Binder design against HxsD

The site on HxsD, a His-Xaa-Ser system protein from Bradyrhizobium, posed a mixed chemical problem. Along a mostly helical stretch, leucines and isoleucines lay among arginines and acidic residues, so a binder had to cover greasy patches while accommodating the charges beside them. All structures and effects on binding described here were computed, not measured.

Target sequence: MSIGVSGRPAPESDCANQLIEIDTTLHPVSAVQRTCYAVAGMAVFEISREADCLSLRVTPREGQRLDDVLDRLKTSLIDFTLREEIEARTQGLRELIWQTAFAEVRGRGL

Starting binder, a 91-residue miniprotein: SLKEEKEKKQAKAMLKLIVELFNADNVPVSDLYKVEKQLKELAEGIKKGDLKKQAKAAYEIIDIYLKYQEDKKIKKRAKELKKIAKEIINN

Predicted structure:
């Protein structure tokens, strides 16, 4: 008895790829790229730009369920979007620390 | 002077640690929000010349870093920096 996709090509995986449109005003292209890289073990991704959106075609690898891939992708996309927001908000703070470490002049007594 | 050179080395170590936190894949976003909060406190302490505020913020950032760092040599250096920060807090 065969139990789905394990050990052979499954018709469902061939028929079950999904096209997703991602709003790049909410999710930067870099966050999408990092997400695809992080999830690459579960699926093959094809990325194309469609006007103001990023189109992502998701093809699960053998043994992977499309729903599981999509759940992981959505969670990872939120995660990387938030990381990039924090990275951007803190860039100026890191620059200040750098300048302090290498500039020996403080306004005290000068 | 040796004091100025040591302080410069400590500041560089702290900066490298912060960069590594944001580049690490294994640090959860919830802890990155905590790091952001402490970076704001660190920057405020720098602007005001408040060494205790700077040390408190650095201590918390190092504490988060140590949760996810696995290299024993790097951890030892981070623990040394944390100890220095604690000494400043307590004086």
């Amino acid at each position: 008895m065969s139990i789905g996709v394990s050990g052979r090509p499954a018709p469902e995986s061939d028929c079950a790829n999904q096209l997703i449109e991602i709003d790049t005003t909410l999710h930067p292209v870099s966050a999408v790229q990092r997400t695809c890289y992080a999830v690459a073990g579960m699926a093959v991704f094809e990325i194309s730009r469609e006007a103001d959106c990023l189109s992502l075609r998701v093809t699960p690898r053998e043994g992977q369920r499309l729903d599981d891939v999509l759940d992981r992708l959505k969670t990872s996309l939120i995660d990387f979007t938030l990381r990039e927001e924090i990275e951007a908000r803190t860039q100026g703070l890191r620059e200040l620390i750098w300048q302090t470490a290498f500039a020996e002049v403080r306004g005290r007594g000068l | 002077s040796l004091k100025e050179e040591k302080e410069k080395k400590q500041a560089k170590a702290m900066l490298k640690l912060i960069v590594e936190l944001f580049n690490a894949d294994n640090v959860p976003v919830s802890d990155l929000y905590k790091v952001e909060k402490q970076l704001k406190e660190l920057a405020e302490g720098i602007k005001k010349g408040d060494l205790k505020k700077q040390a408190k913020a650095a201590y918390e950032i190092i504490d988060i870093y140590l949760k996810y760092q696995e290299d024993k040599k790097i951890k030892k250096r981070a623990k040394e920096l944390k100890k220095i920060a604690k000494e400043i807090i307590n004086n």

The starting binder lay along the site with helix 1, helix 2 and the loop between them, reaching from target D79 to A101. Each design was built on the best one so far, the working design, and compared with it. Substitutions always refer to the binder.

1. Assuming the binder acquired I18Y+F22W+K47L, the complex was predicted to be much less stable. Binder I18 had rested on target R94, F22 on target I86, E87, T90 and R94, and K47 on target L96. No reliable pose emerged afterwards. Two enlarged side chains on helix 1 may have crowded the interface, but none of the substitutions could be blamed individually.

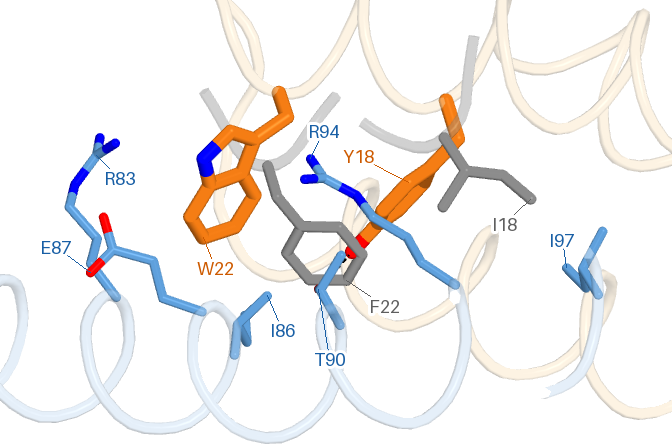
F22W and I18Y near target I86, E87, T90 and R94, with old side chains in gray, new ones in orange and target residues in blue. Each close-up shows one of several predicted models, with close polar atoms joined by dashes; the text goes by what most predictions agree on, which may be fewer bonds.

2. What was modeled here was K8M+A43I, and it appeared to impair binding. Binder K8 had only grazed target A101, while A43, on helix 2, had lightly touched target L93 and L96. The variant could not be placed with confidence. A branched isoleucine may have needed more room than alanine had left against those leucines.

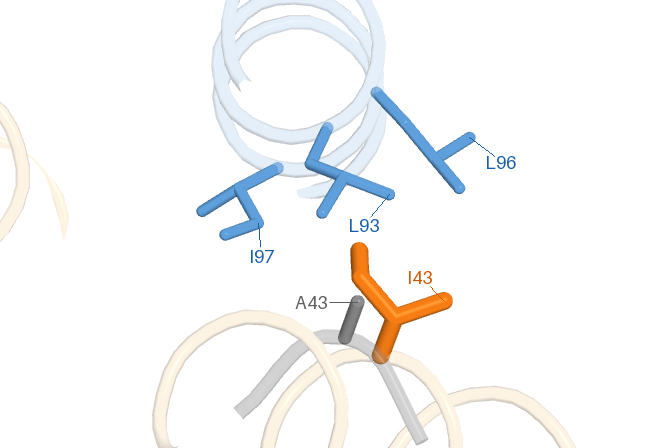
A43I beside target L93, L96 and I97.

3. The predicted consequence of F22E+V27E+V29K was greatly weakened binding. Binder V27, in the loop, had made a backbone hydrogen bond to target R83, and V29 had sat against target D79, L82 and R83. The binding mode became uncertain. Charging these positions and F22 together plausibly cost both nonpolar contact and the energy of stripping water from the charges.

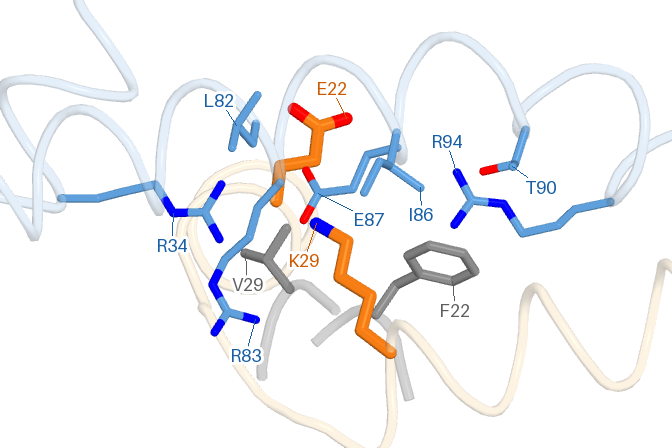
F22E and V29K laid onto the earlier design's pose, near target L82, R83, I86, E87 and R94.

4. With F22L+K47R, the complex was expected to be more stable. Binder L22 kept only target R94 from among the phenylalanine's partners, and R47 just brushed target L93 and L96. Binder E36 also lost target I86, and L39 lost target L93. Leucine may have fitted more easily than the ring, but the thinner contacts did not explain the gain. This became the working design.

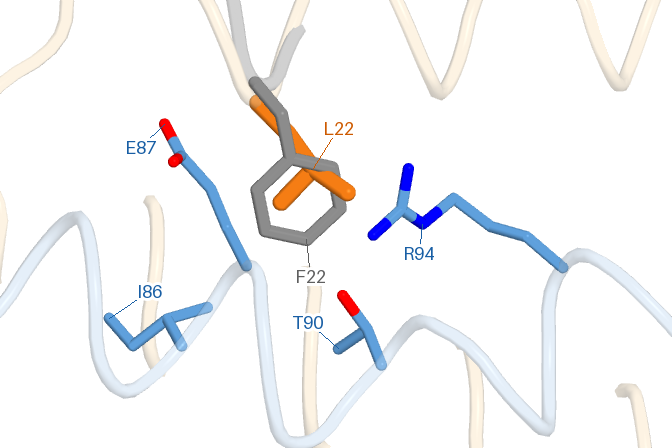
F22L facing target I86, E87, T90 and R94.

5. Modeling E36R+R47Q suggested enhanced binding. On helix 2, binder E36 had formed a salt bridge with target R89. R36 instead lay along target I86, R89 and T90, despite the neighboring positive charge, and Q47 settled on target L96. The pose shifted: binder K12 gained target A101 and L15 gained T100 and A101, while A11, I18 and L15 each gave up an older contact. The reseating may have outweighed the repulsion. Both substitutions were carried forward.

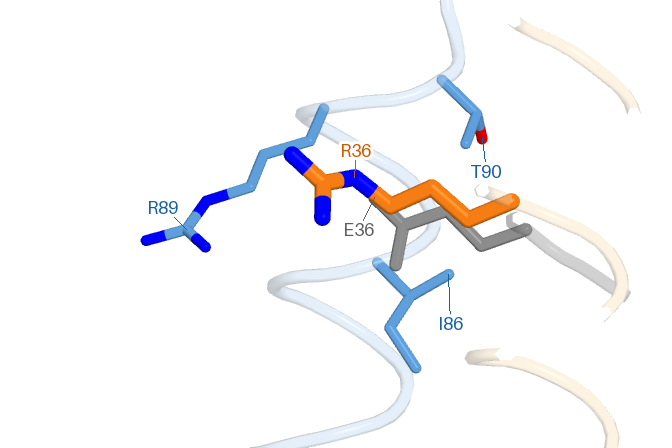
E36R beside target I86, R89 and T90.

6. The computed consequence of R36E+Q47R+Q54M was strengthened binding. Binder E36 recovered its salt bridge to target R89 and lay on T90, while R47 stayed on target L96. These reversions left Q54M as the only difference from design 4, which this design also surpassed. Yet position 54, on helix 3, had no lasting target contact as either residue, so any benefit was presumably indirect. The working design now carried F22L+K47R+Q54M.

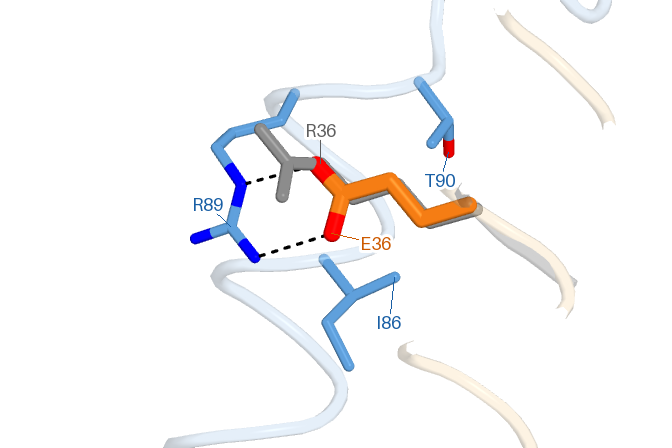
R36E opposite target I86, R89 and T90.

7. Given K16L+L32M, the complex was predicted to be less stable. Binder L16 met target A101 and F102 just as the lysine had, and M32 added target I86 to the existing contact with R83. However, binder V19 lost target F102, and binder D25 came near the like charge of target E87, although it also paired with target R34. Extra hydrophobic character evidently did not guarantee a better fit.

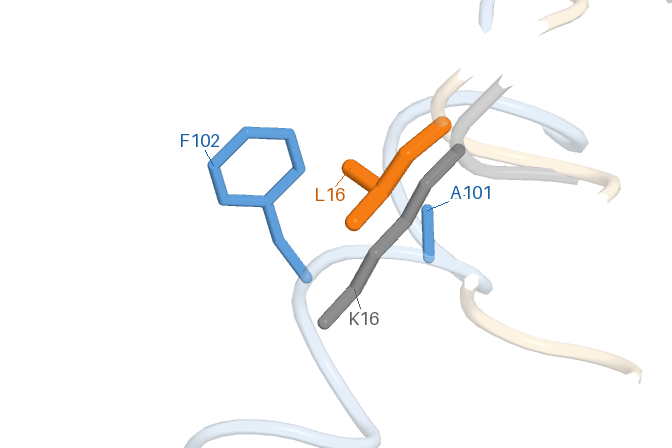
K16L against target A101 and F102.

8. In the model, V29T+L42F appeared to impair binding. Binder T29 hydrogen-bonded to target D79 and kept L82, but lost the valine's contact with R83. F42 rested on target I97 as the leucine had, while nearby binder L39 came off target L93. The larger ring may have disturbed helix 2, or the new hydrogen bond may have been poor compensation for lost packing.

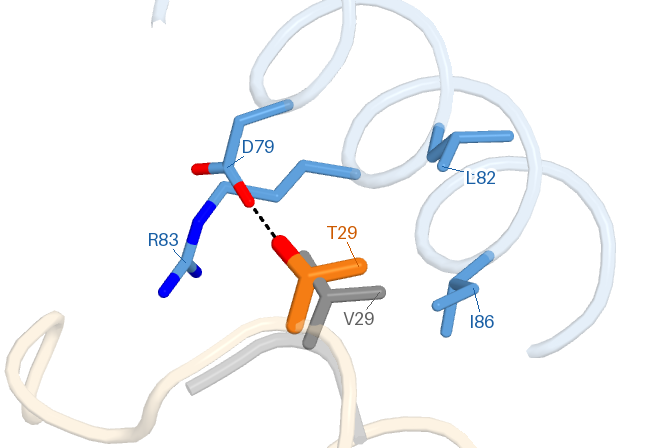
V29T among target D79, L82, R83 and I86.

9. The expected consequence of E36D+K40E+I46L was sharply weakened binding. Binder D36 retained the salt bridge to target R89, and E40 still lay on target L93. L46 kept target I97 and T100 but missed L96, which the isoleucine had reached, and binder L39 lost target L93. Looser coverage of this hydrophobic patch was a plausible cause, though a shorter acid and a reversed charge came with it.

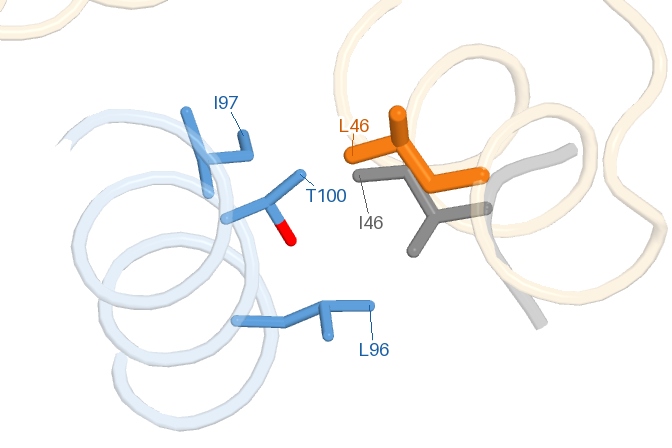
I46L next to target L96, I97 and T100.

10. If the binder took on L15Y+L22M, the computed complex was less stable. Binder L15 had spanned target I97, T100 and A101, whereas Y15 reached only T100 and A101. M22 matched the leucine's contact with target R94. The loss of I97 suggested that a flat, polar-tipped ring suited this spot less well than a compact aliphatic side chain.

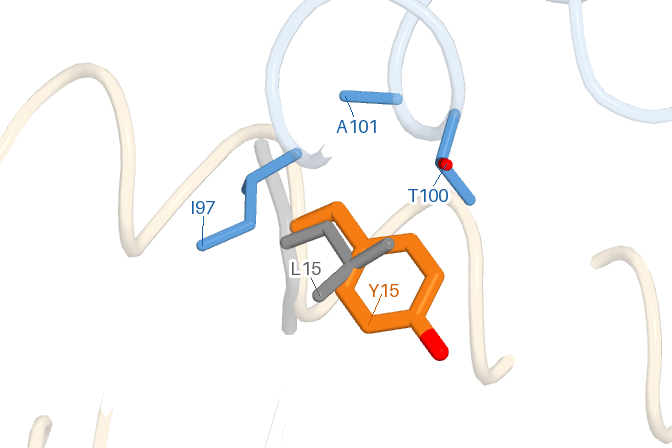
L15Y beside target I97, T100 and A101.

11. The modeled change was L32Q+E36S, and it appeared to impair binding severely. Binder L32 had leaned on target R83, but Q32 made only glancing contact with R83 and I86. S36 lost the salt bridge to target R89 and scarcely reached I86, T90 and L93. Two positions a helical turn apart thus let go together, probably loosening the first half of helix 2.

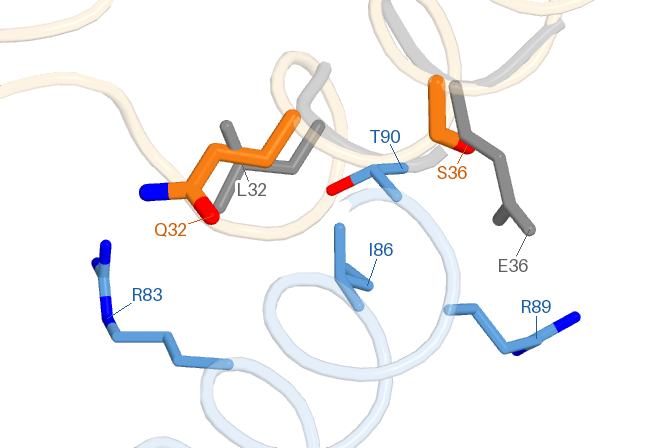
E36S and L32Q near target R83, I86, R89 and T90.

12. For Y33N+E36S, the predicted consequence was weakened binding. Binder N33 still touched target I86, and both N33 and S36 hydrogen-bonded to target R89. These neutral bonds apparently did not make up for the aromatic ring and the salt bridge. They may have softened the loss, which was smaller than in design 11, where binder L32 had also been replaced.

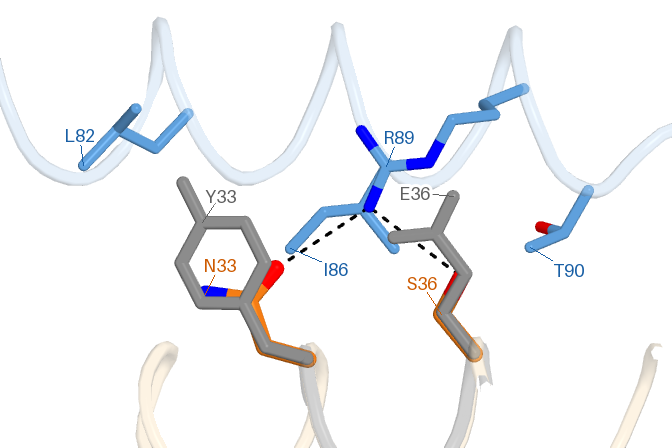
E36S and Y33N facing target L82, I86, R89 and T90.

13. Once the binder carried P28E+V29E, the complex was expected to be less stable. Position 28, in the loop, hardly met target R83 before or after. Binder E29 kept target L82 but lost R83 and brought its carboxylate close to target D79. That repulsion was a likely cost, as was giving up proline's rigidity just ahead of helix 2.

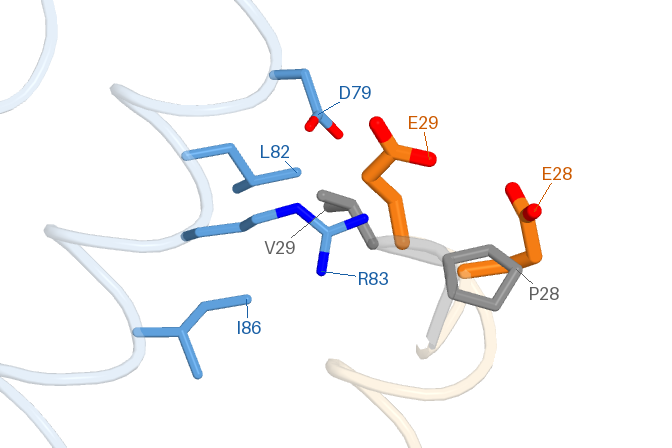
V29E and P28E near target D79, L82, R83 and I86.

14. When K12L+V27D+K40I was modeled, it appeared to impair binding greatly. Binder L12 moved from target A101 to T100 and E104, and I40 nearly lost the lysine's contact with target L93. D27 traded the backbone hydrogen bond to target R83 for a salt bridge, but also approached the negative target E87. Binder V29 came away from target L82 and R83. The acid may have pulled the loop out of position.

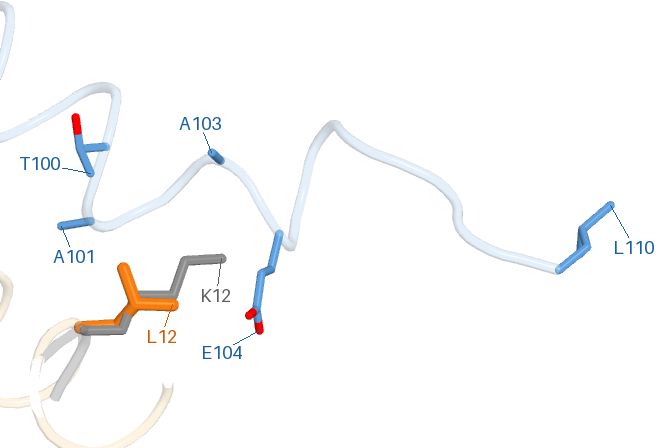
K12L near target T100, A101, A103 and E104.

15. The computed consequence of I46R+R47A was much weaker binding. Binder R46 hydrogen-bonded to target T100 and kept L96 but lost I97, while A47 no longer reached target L96. The pose moved, taking binder L15 off target T100 and A101, and K16 off A101. A new salt bridge from binder E7 to target R106 apparently could not replace this nonpolar packing.

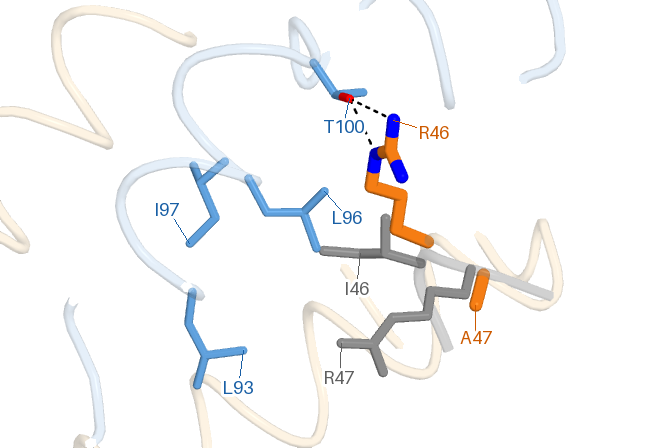
I46R and R47A opposite target L93, L96, I97 and T100.

16. Assuming Y33G+E36R, the predicted complex was far less stable. Binder G33 left target I86 without the tyrosine's cover, and R36 replaced the salt bridge with a positive charge against target R89. Because E36R had been part of an improvement in design 5, suspicion fell more on the glycine, which also tends to destabilize helices, although the two backgrounds differed.

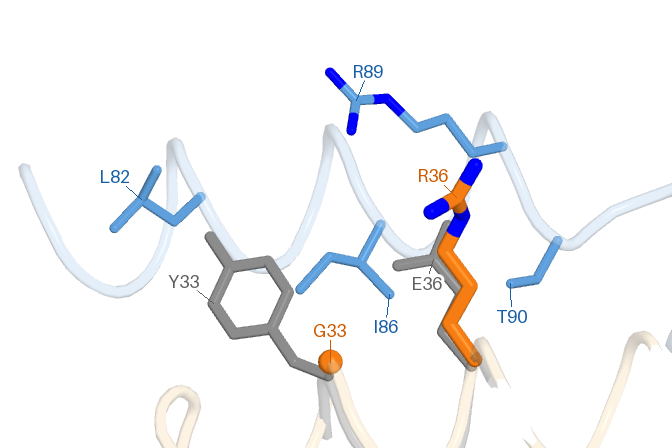
E36R and Y33G beside target L82, I86, R89 and T90.

17. Modeled together, K16Y+V27R appeared to impair binding markedly. Binder Y16 kept target A101 and F102 and added a hydrogen bond to the A101 backbone. R27 preserved the backbone bond to target R83, though binder V19 lost target I97. The contacts changed too little to account well for so large a drop.

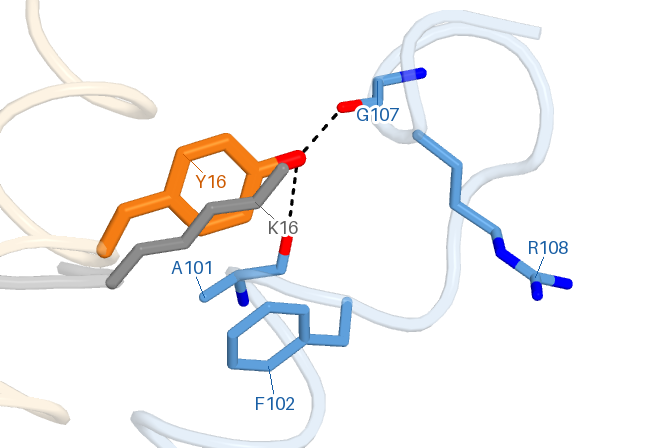
K16Y near target A101, F102, G107 and R108.

18. The expected consequence of L32E+Y33P was greatly weakened binding. Binder E32 formed a salt bridge with target R83 and touched I86, but P33 barely reached the I86 that tyrosine had covered. Binder V29 lost target R83, and binder D25 paired with R83 while nearing target E87. Proline lacks a backbone amide hydrogen and may have distorted helix 2 enough to outweigh the new ion pairs.

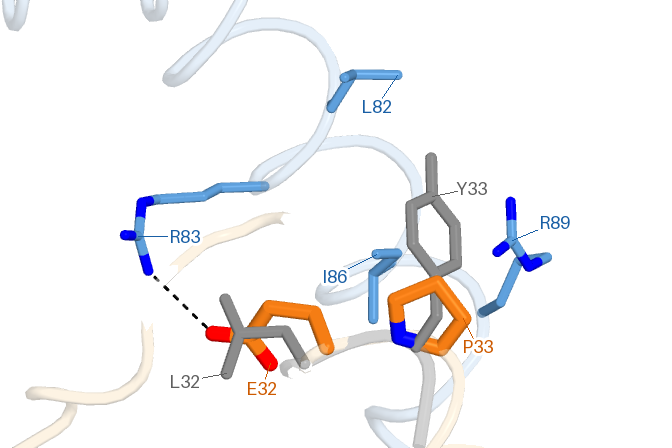
L32E and Y33P facing target L82, R83, I86 and R89.

The best overall was design 6, which differed from the start by F22L+K47R+Q54M. It was predicted to bind far better than the starting binder, and its interface was modeled with confidence.

Final sequence: SLKEEKEKKQAKAMLKLIVELLNADNVPVSDLYKVEKQLKELAEGIRKGDLKKMAKAAYEIIDIYLKYQEDKKIKKRAKELKKIAKEIINN

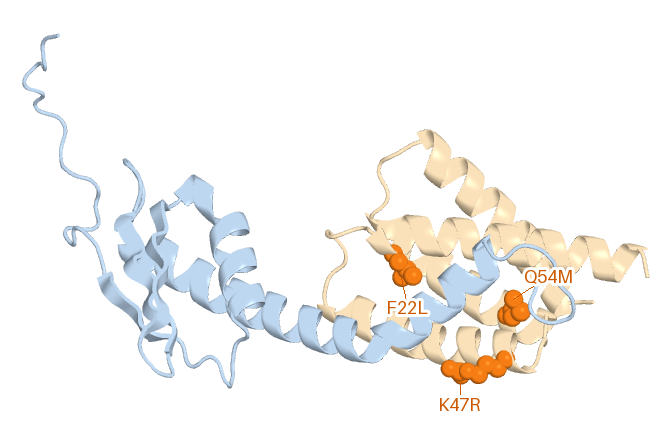
The final complex, with the target in pale blue, the binder in pale orange and side chains that differ from the start as orange spheres.

The predictions favored aliphatic side chains over the target's hydrophobic stretch. Binder L15, V19, L42 and I46 converged on target I97, with I46 also covering L96 and T100, and binder L39 lay on target T90 and L93. At the edges, binder K12, K16, K40 and R47 rested on target A101, F102, L93 and L96, presumably using their long hydrocarbon stems. Leucine at binder 22 met target R94, and methionine at binder 54 was favored without any direct contact.

At the charged end, the favored binder offered the V27 backbone to target R83, nonpolar V29 and L32 to the L82 and R83 patch, and Y33 to target I86. Binder position 36 did best with a long side chain: glutamate paired with target R89, although arginine was tolerated in one design.

The predictions argued against aromatic replacements at binder 15, 16, 18 and 42, tryptophan at 22, charges at 27, 29 and 46, polar residues at 32, short side chains at 36, and glycine or proline at 33. Since these came in combination, each warning was provisional. Across the series, new hydrogen bonds and salt bridges were generally a poor trade for established nonpolar packing.